The starting design is a minibinder of 87 residues, modeled against an acyltransferase from Peptostreptococcaceae, or possibly one domain of it.

Target: MLSNFINKLKKEKELKKINIGVNCRIDKNVLLKYHENVFVGDNSYVNANTSLFAGKNSKIKIGSDCLISYNCHIRTTFHKYKQKDVLIREQGHGEEDIIIGNDVWIGYGAQIMSGVNIGNGA

Starting design: SIDAFPSILRAHRDELVRMLVNFIREEFGVSMPEEGVELTLPPPRRHPDDPLVGSLRYEDRVFNLDFDVEEEDGQPVADVDVFEVPQ

Folding the sequences together gives this model.
Amino acid sequence: MLSNFINKLKKEKELKKINIGVNCRIDKNVLLKYHENVFVGDNSYVNANTSLFAGKNSKIKIGSDCLISYNCHIRTTFHKYKQKDVLIREQGHGEEDIIIGNDVWIGYGAQIMSGVNIGNGA
Amino acid sequence: SIDAFPSILRAHRDELVRMLVNFIREEFGVSMPEEGVELTLPPPRRHPDDPLVGSLRYEDRVFNLDFDVEEEDGQPVADVDVFEVPQ
């Protein structure tokens, strides 16, 4: 029974909102993590099966008039090696913002990694 | 293990849909039929830190599903954060 694997369902608090400009489209099966740290400018379109995975301390900023194609993966985090015996202050994850400018077309299946900066019109 | 969680969701797909449709009706005031929804389940993890995220779509309404999974007594158990994606 699924109830053995699902504790509870929660409605996200109003304070955690995705930042989407006017006249944007987020297609079906677009997956989001830390959606409050995802920003999409006006007139931008995020196509199906694309992942926008921000982090607790990192943002995905997509400008205006952008087209993010099908099956893209945009992720600000990467995993660091975890030590169990002596805790290093930065354990678990590394993060850097991703900034995509205005009037940018991201091609099918693109992988956009932590810290990437793509200028306008690219 | 937590890696088994996506397979568990796939094995219980219809029960998950029913659970989500009822929750969304009660909490968001959106009525939808169980057979008319499109459920996207989290893919198998490529890395242990990959988030487990899915979605539920009906017509022009889309709900993001963030599965916060922990292991309890050898079994993966999740809280599910649901939010509506603006269109």

Structures and outcomes alike are computed rather than measured, so read every effect on binding as a prediction.

The binder's fourth strand runs alongside the target's N-terminal segment, with binder Ala78, Val80 and Val82 forming backbone hydrogen bonds from target Phe5 to Glu12. The binder's first helix covers the same segment, touching target Leu2, Ile6, Leu9 and Lys11. Its other strands meet the target between Lys28 and Lys33, and a loop reaches target Arg75 and His79. Each step makes substitutions in the baseline, the best binder so far.

The first step combines Phe28Leu and Asp66Glu. Binder Phe28 rests against target Lys11, while Asp66 forms a salt bridge with target Lys33. The variant underperforms in silico. It has no reliable pose, so its contacts cannot be read. Losing the ring or lengthening the acid could each spoil the fit.

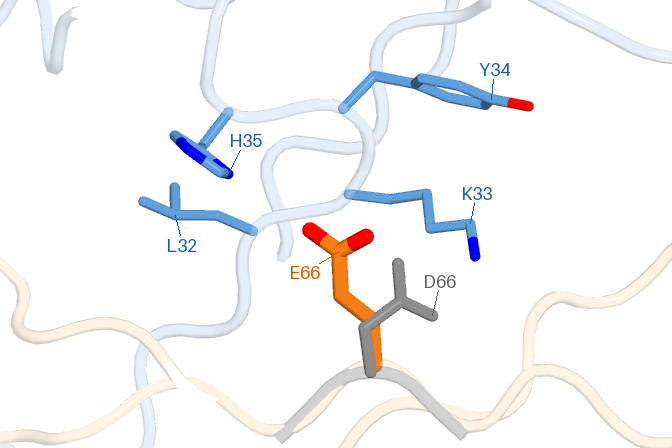
Asp66Glu near target Leu32, Lys33, Tyr34 and His35, with the old side chain gray, the new one orange and target residues blue. In every panel, a dashed line is a polar contact in that particular model; the text counts only contacts that most of the models share.

Val80Glu changes a strand residue that lies against target Ile6 and Leu9 and pairs with the backbone of target Lys8 and Lys10. Predicted binding is sharply reduced, and the model cannot place the binder with confidence. A carboxylate among hydrophobic side chains probably gives up water without gaining a partner.

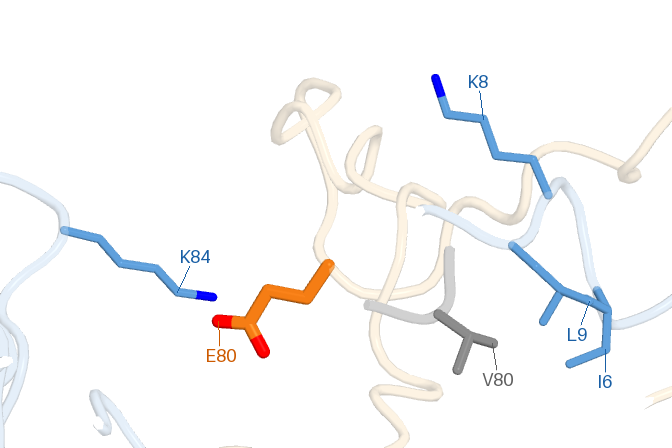
Val80Glu, overlaid on the baseline pose, with target Ile6, Lys8, Leu9 and Lys84.

Next come Asp79Phe and Gln87Arg. Binder Asp79 touches target Lys8, and Gln87 only grazes target Cys24 and Ile26. Predicted binding is essentially unchanged, so the baseline stays. Phe79 spreads across target Asn7, Lys8 and Lys10, Arg87 finds no lasting partner, and binder Phe5 leaves target Ile6. More contact at one position need not mean a better design.

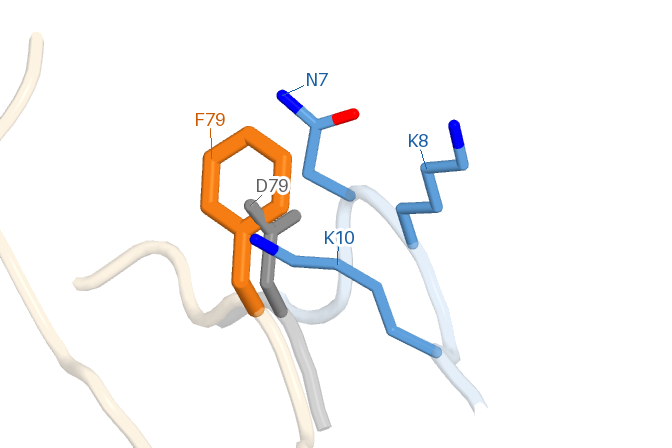
Asp79Phe beside target Asn7, Lys8 and Lys10.

Ala78Lys lengthens a residue whose backbone pairs with target Phe5 and Asn7. This variant outperforms the baseline in silico and replaces it. Lys78 keeps the bond to Asn7, though not the one to Phe5. Elsewhere, binder Phe5 meets target Phe5, binder Val53 reaches target Lys33, and binder Asp79 reaches target Lys10. The gain may reflect a small resettling of the interface, since the lysine's own contacts do not explain it.

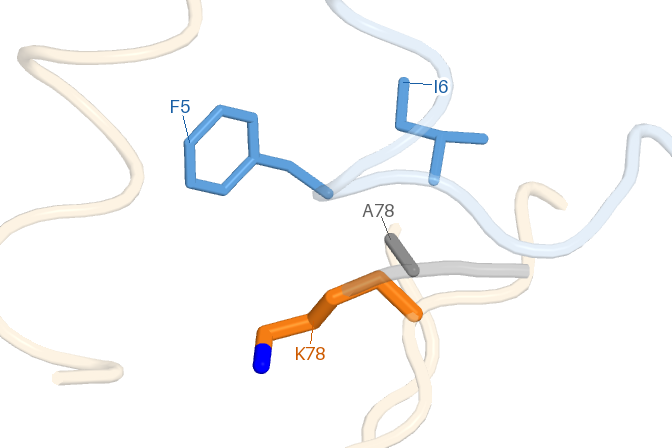
Ala78Lys beside target Phe5 and Ile6.

Asp81Phe and Val82Ile are then made together. Binder Asp81 has a salt bridge with target Lys10 but sits near the like charge of target Glu12, and Val82 pairs with the backbone of both. The result is a large drop in predicted binding. Phe81 lies against Lys10 and Glu12, Ile82 keeps the pairing and adds contact with target Leu9, and binder Asp79 loses target Lys8. This step alone cannot show which substitution is costly.

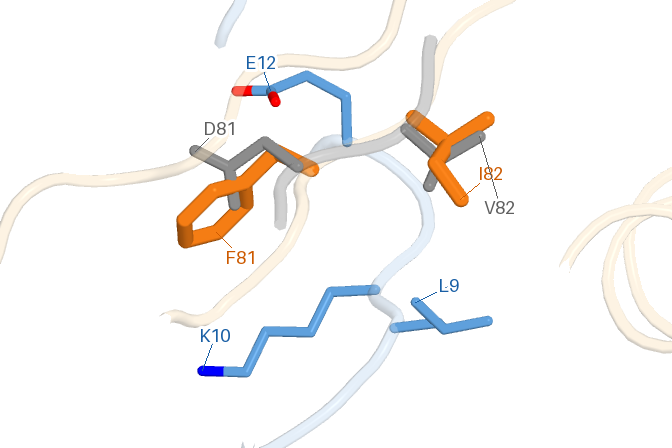
Val82Ile and Asp81Phe with target Leu9, Lys10 and Glu12.

The following step makes Val82Ile alone, again where the binder's backbone pairs with target Lys10 and Glu12. Predicted binding is reduced. The pairing survives, Ile82 touches target Leu9, and binder Phe83 gains target Leu32, so the contacts show no obvious defect. Perhaps the extra carbon crowds a space that valine already fills well.

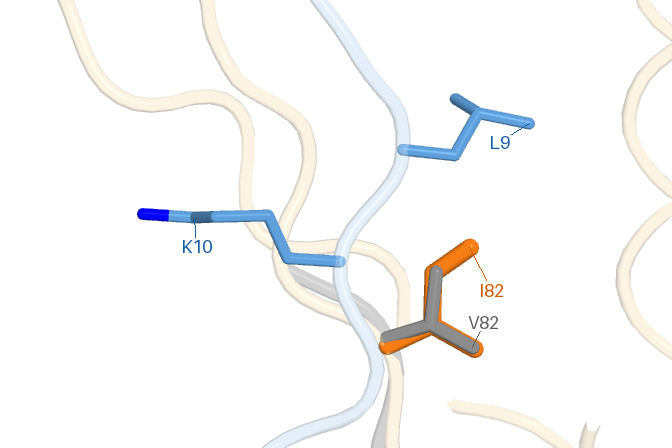
Val82Ile beside target Leu9 and Lys10.

Phe67Gln accompanies Lys78Arg. Binder Phe67 only brushes target Ile6, and Lys78 pairs with the backbone of target Asn7. In silico, the variant underperforms by a wide margin and yields no trustworthy pose. Phe67 may support the binder's own core, which a polar glutamine would weaken, but the arginine could also contribute.

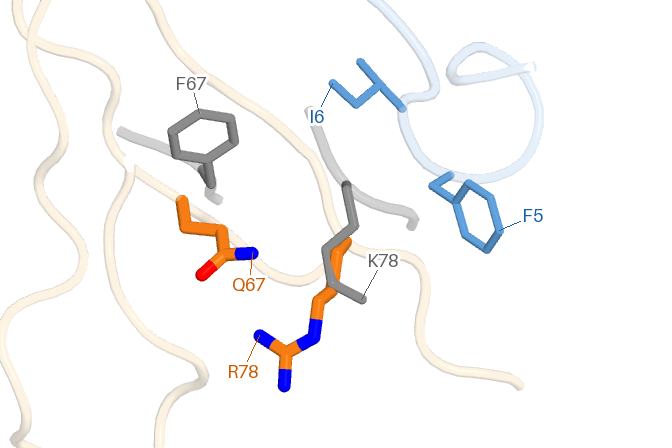
Lys78Arg and Phe67Gln, overlaid on the baseline pose, with target Phe5 and Ile6.

Gly54Ile adds a branched side chain where the binder's second strand just skims target Leu31. Predicted binding falls steeply, and no dependable pose emerges. A glycine with little contact can look like a vacancy, but it may be what lets the two proteins approach closely.

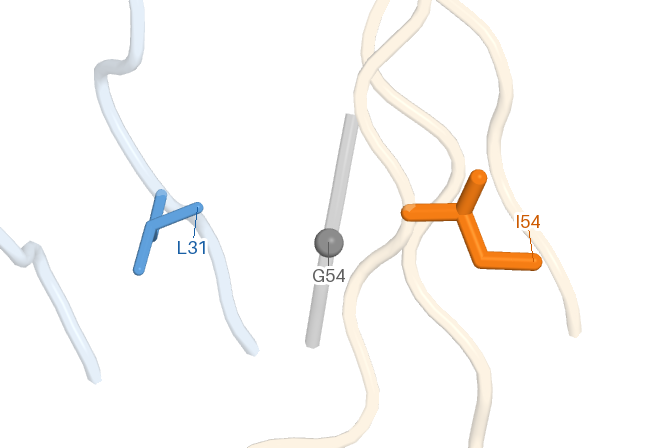
Gly54Ile beside target Leu31.

Asp79Ser and Asp81Phe remove neighboring acids. In the baseline, binder Asp79 hydrogen-bonds to target Asn7 and touches target Lys8. Both aspartates form salt bridges with target Lys10, and Asp81 remains close to target Glu12. Predicted binding is improved, and both substitutions join the baseline. Ser79 makes only faint contact, while Phe81 lies against Lys10 and Glu12. Binder Glu70 and Glu72 now bridge to target Lys10 and Lys8, respectively, although binder Asp66 comes near Glu12. The likely benefit is that repulsion at position 81 gives way to packing while other acids take over the lysines. Phe81 also appeared in a much poorer variant with Ile82, so its value seems to depend on its neighbors.

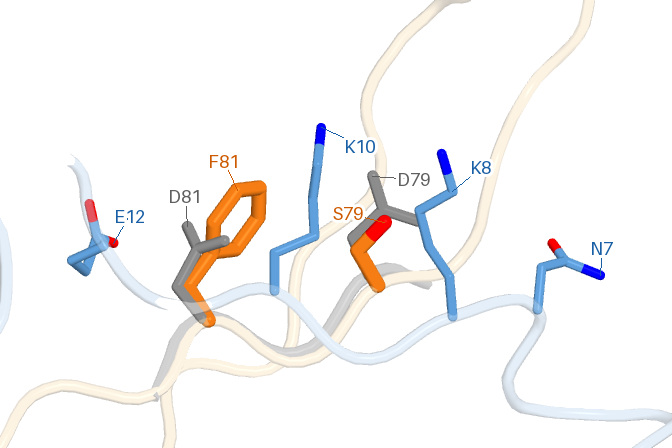
Asp79Ser and Asp81Phe with target Asn7, Lys8, Lys10 and Glu12.

Leu16Ala is paired with Val82Ile. Binder Leu16 presses on target Leu2 from the helix, and Val82 pairs with target Lys10 and Glu12. The variant underperforms badly in silico. Ala16 scarcely reaches Leu2, binder His12 loses target Met1, and Ile82 again touches target Leu9. Thinner hydrophobic cover over the target's N-terminus plausibly adds to the cost already seen for isoleucine alone.

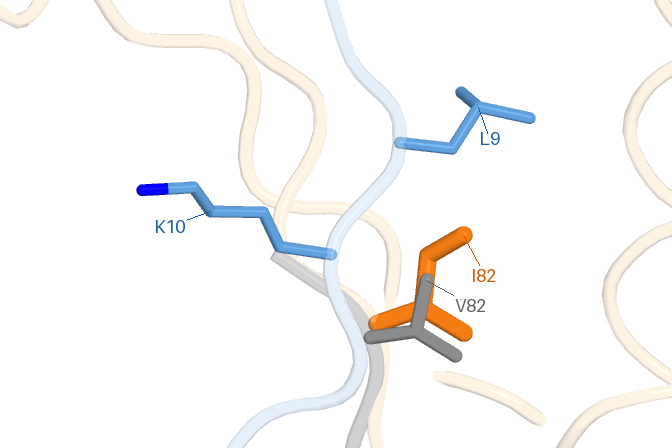
Val82Ile with target Leu9 and Lys10.

His47Phe and Arg57Ala alter separate sites. Binder His47, in a loop, has no persistent target contact, while Arg57 lies against target Lys28, positive charge beside positive charge. The pair outperforms the baseline in silico and is carried forward. Phe47 settles against target His79, Ile88 and Arg89. Ala57 still touches Lys28, now joined by binder Val62, and binder Asp66 is no longer close to target Glu12. Both a new aromatic contact and relief of repulsion could help, though their shares are unknown.

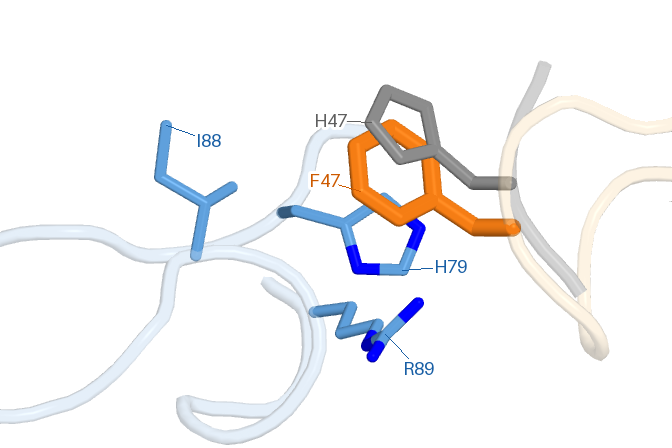
His47Phe with target His79, Ile88 and Arg89.

Phe23Leu changes a helix residue that spans target Leu9, Lys10 and Lys11. Predicted binding is greatly reduced. Leu23 reaches only Leu9. Hydrophobicity alone seems insufficient here, and the ring's breadth is probably needed to contact the lysines as well.

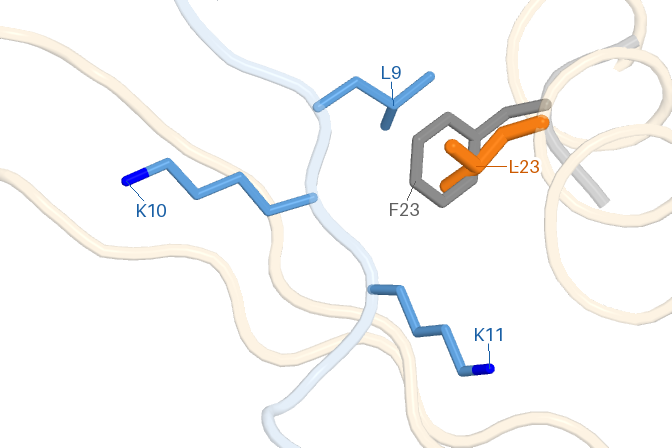
Phe23Leu beside target Leu9, Lys10 and Lys11.

Asn64Trp comes with Lys78Asp. Binder Asn64 touches target Leu32 and hydrogen-bonds to its backbone. In the current baseline, Lys78 rests on target Phe5 and pairs with target Asn7 and Lys8. This variant falls far behind in silico. Trp64 touches Leu32 without the hydrogen bond, Asp78 keeps the pairing but loses Phe5, and binder Val80 slips off target Leu9. Either substitution could be responsible, as each gives up a contact suited to the old side chain.

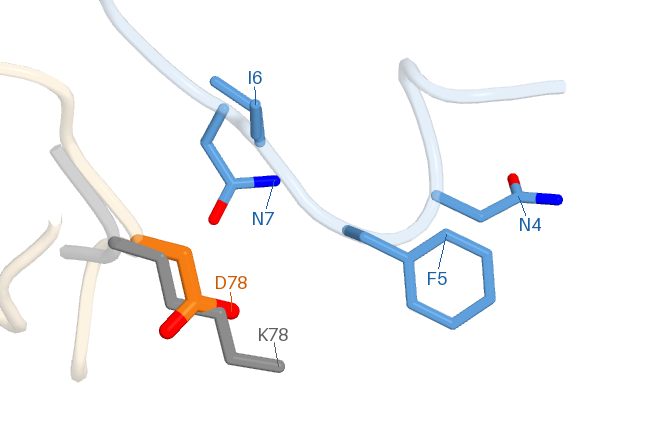
Lys78Asp with target Asn4, Phe5, Ile6 and Asn7.

Ser55Arg and Phe81Tyr follow. Binder Ser55 hydrogen-bonds to target Asn29, and Phe81 lies on target Lys10. Predicted binding drops heavily, leaving the pose uncertain. Arginine would bring bulk and positive charge back near target Lys28, a plausible cause, although the tyrosine's hydroxyl cannot be ruled out.

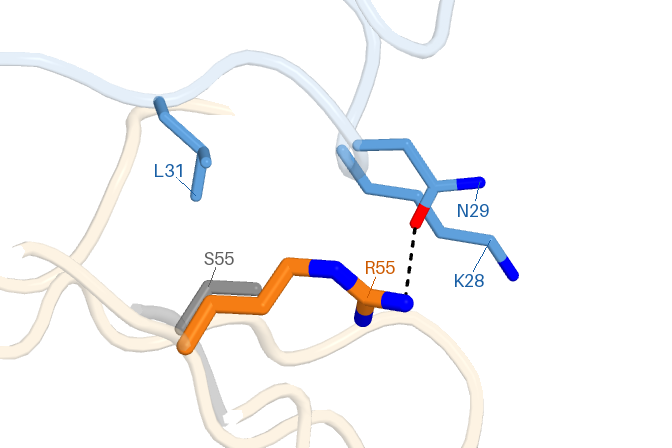
Ser55Arg with target Lys28, Asn29 and Leu31.

Leu20Lys and Glu38Leu add a charge at one site and remove one at another. Binder Leu20 contacts target Leu9, and Glu38 forms a salt bridge with target Lys28. The variant strongly underperforms in silico, with no well-defined pose. Lysine likely suits the hydrophobic contact poorly, and leucine cannot form the salt bridge.

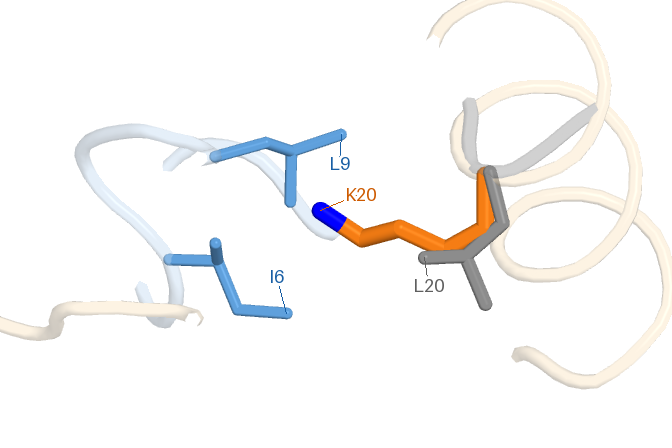
Leu20Lys, overlaid on the baseline pose, with target Ile6 and Leu9.

Glu27Lys is tried with Glu70Asp. Binder Glu27 hydrogen-bonds to target Lys11 through its own backbone, and Glu70 bridges to target Lys10. Predicted binding stays about level, and the baseline is retained. Lys27 and Asp70 preserve those interactions, and binder Glu72 also reaches Lys10. The tolerance makes sense if position 27 contributes mainly backbone and position 70 mainly charge.

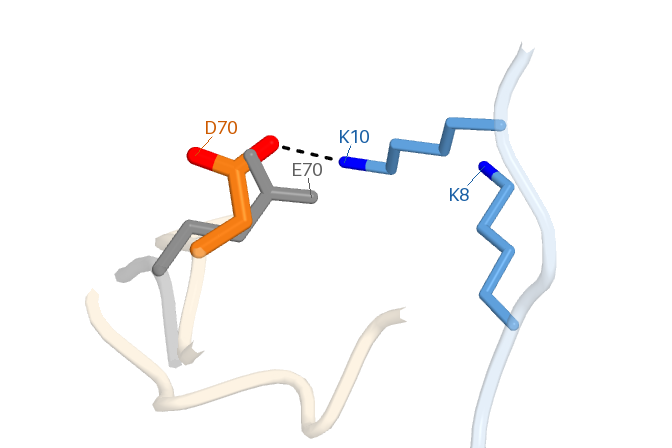
Glu70Asp beside target Lys8 and Lys10.

The best design overall carries His47Phe, Arg57Ala, Ala78Lys, Asp79Ser and Asp81Phe. Its predicted binding is greatly improved over the start, and its interface is modeled with confidence.

Final design: SIDAFPSILRAHRDELVRMLVNFIREEFGVSMPEEGVELTLPPPRRFPDDPLVGSLAYEDRVFNLDFDVEEEDGQPVKSVFVFEVPQ

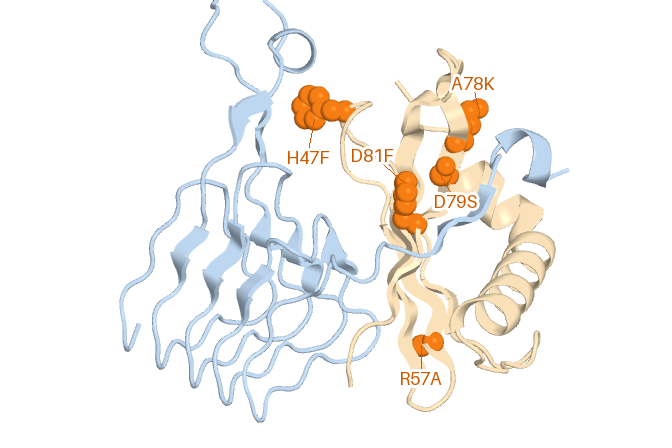
The whole final complex, with the target pale blue, the binder pale orange and side chains that differ from the start as orange spheres.

The predictions favor a binder that pairs a strand with the target's backbone from Asn7 to Glu12 and covers the adjoining hydrophobic residues. On that strand, they favor lysine at binder position 78, valine at 80 and 82, and serine at 79 together with phenylalanine at 81. On the helix, they favor the full ring of Phe23 across target Leu9 to Lys11, with more tentative support for Leu16 against target Leu2 and Leu20 against target Leu9.

Around this core, the favored design meets target Lys8, Lys10, Lys28 and Lys33 with acids: binder Glu72, Glu70, Glu38, and Asp66 with Asp68, respectively. It keeps binder Ser55 and Asn64 for hydrogen bonds, and combines an aromatic residue at 47, against target His79, Ile88 and Arg89, with a small neutral one at 57. The predictions argue against charge at hydrophobic contacts, shrinking binder Phe23, and added bulk at binder positions 54 and 82. Less directly, they caution against like charges beside target Glu12 and Lys28.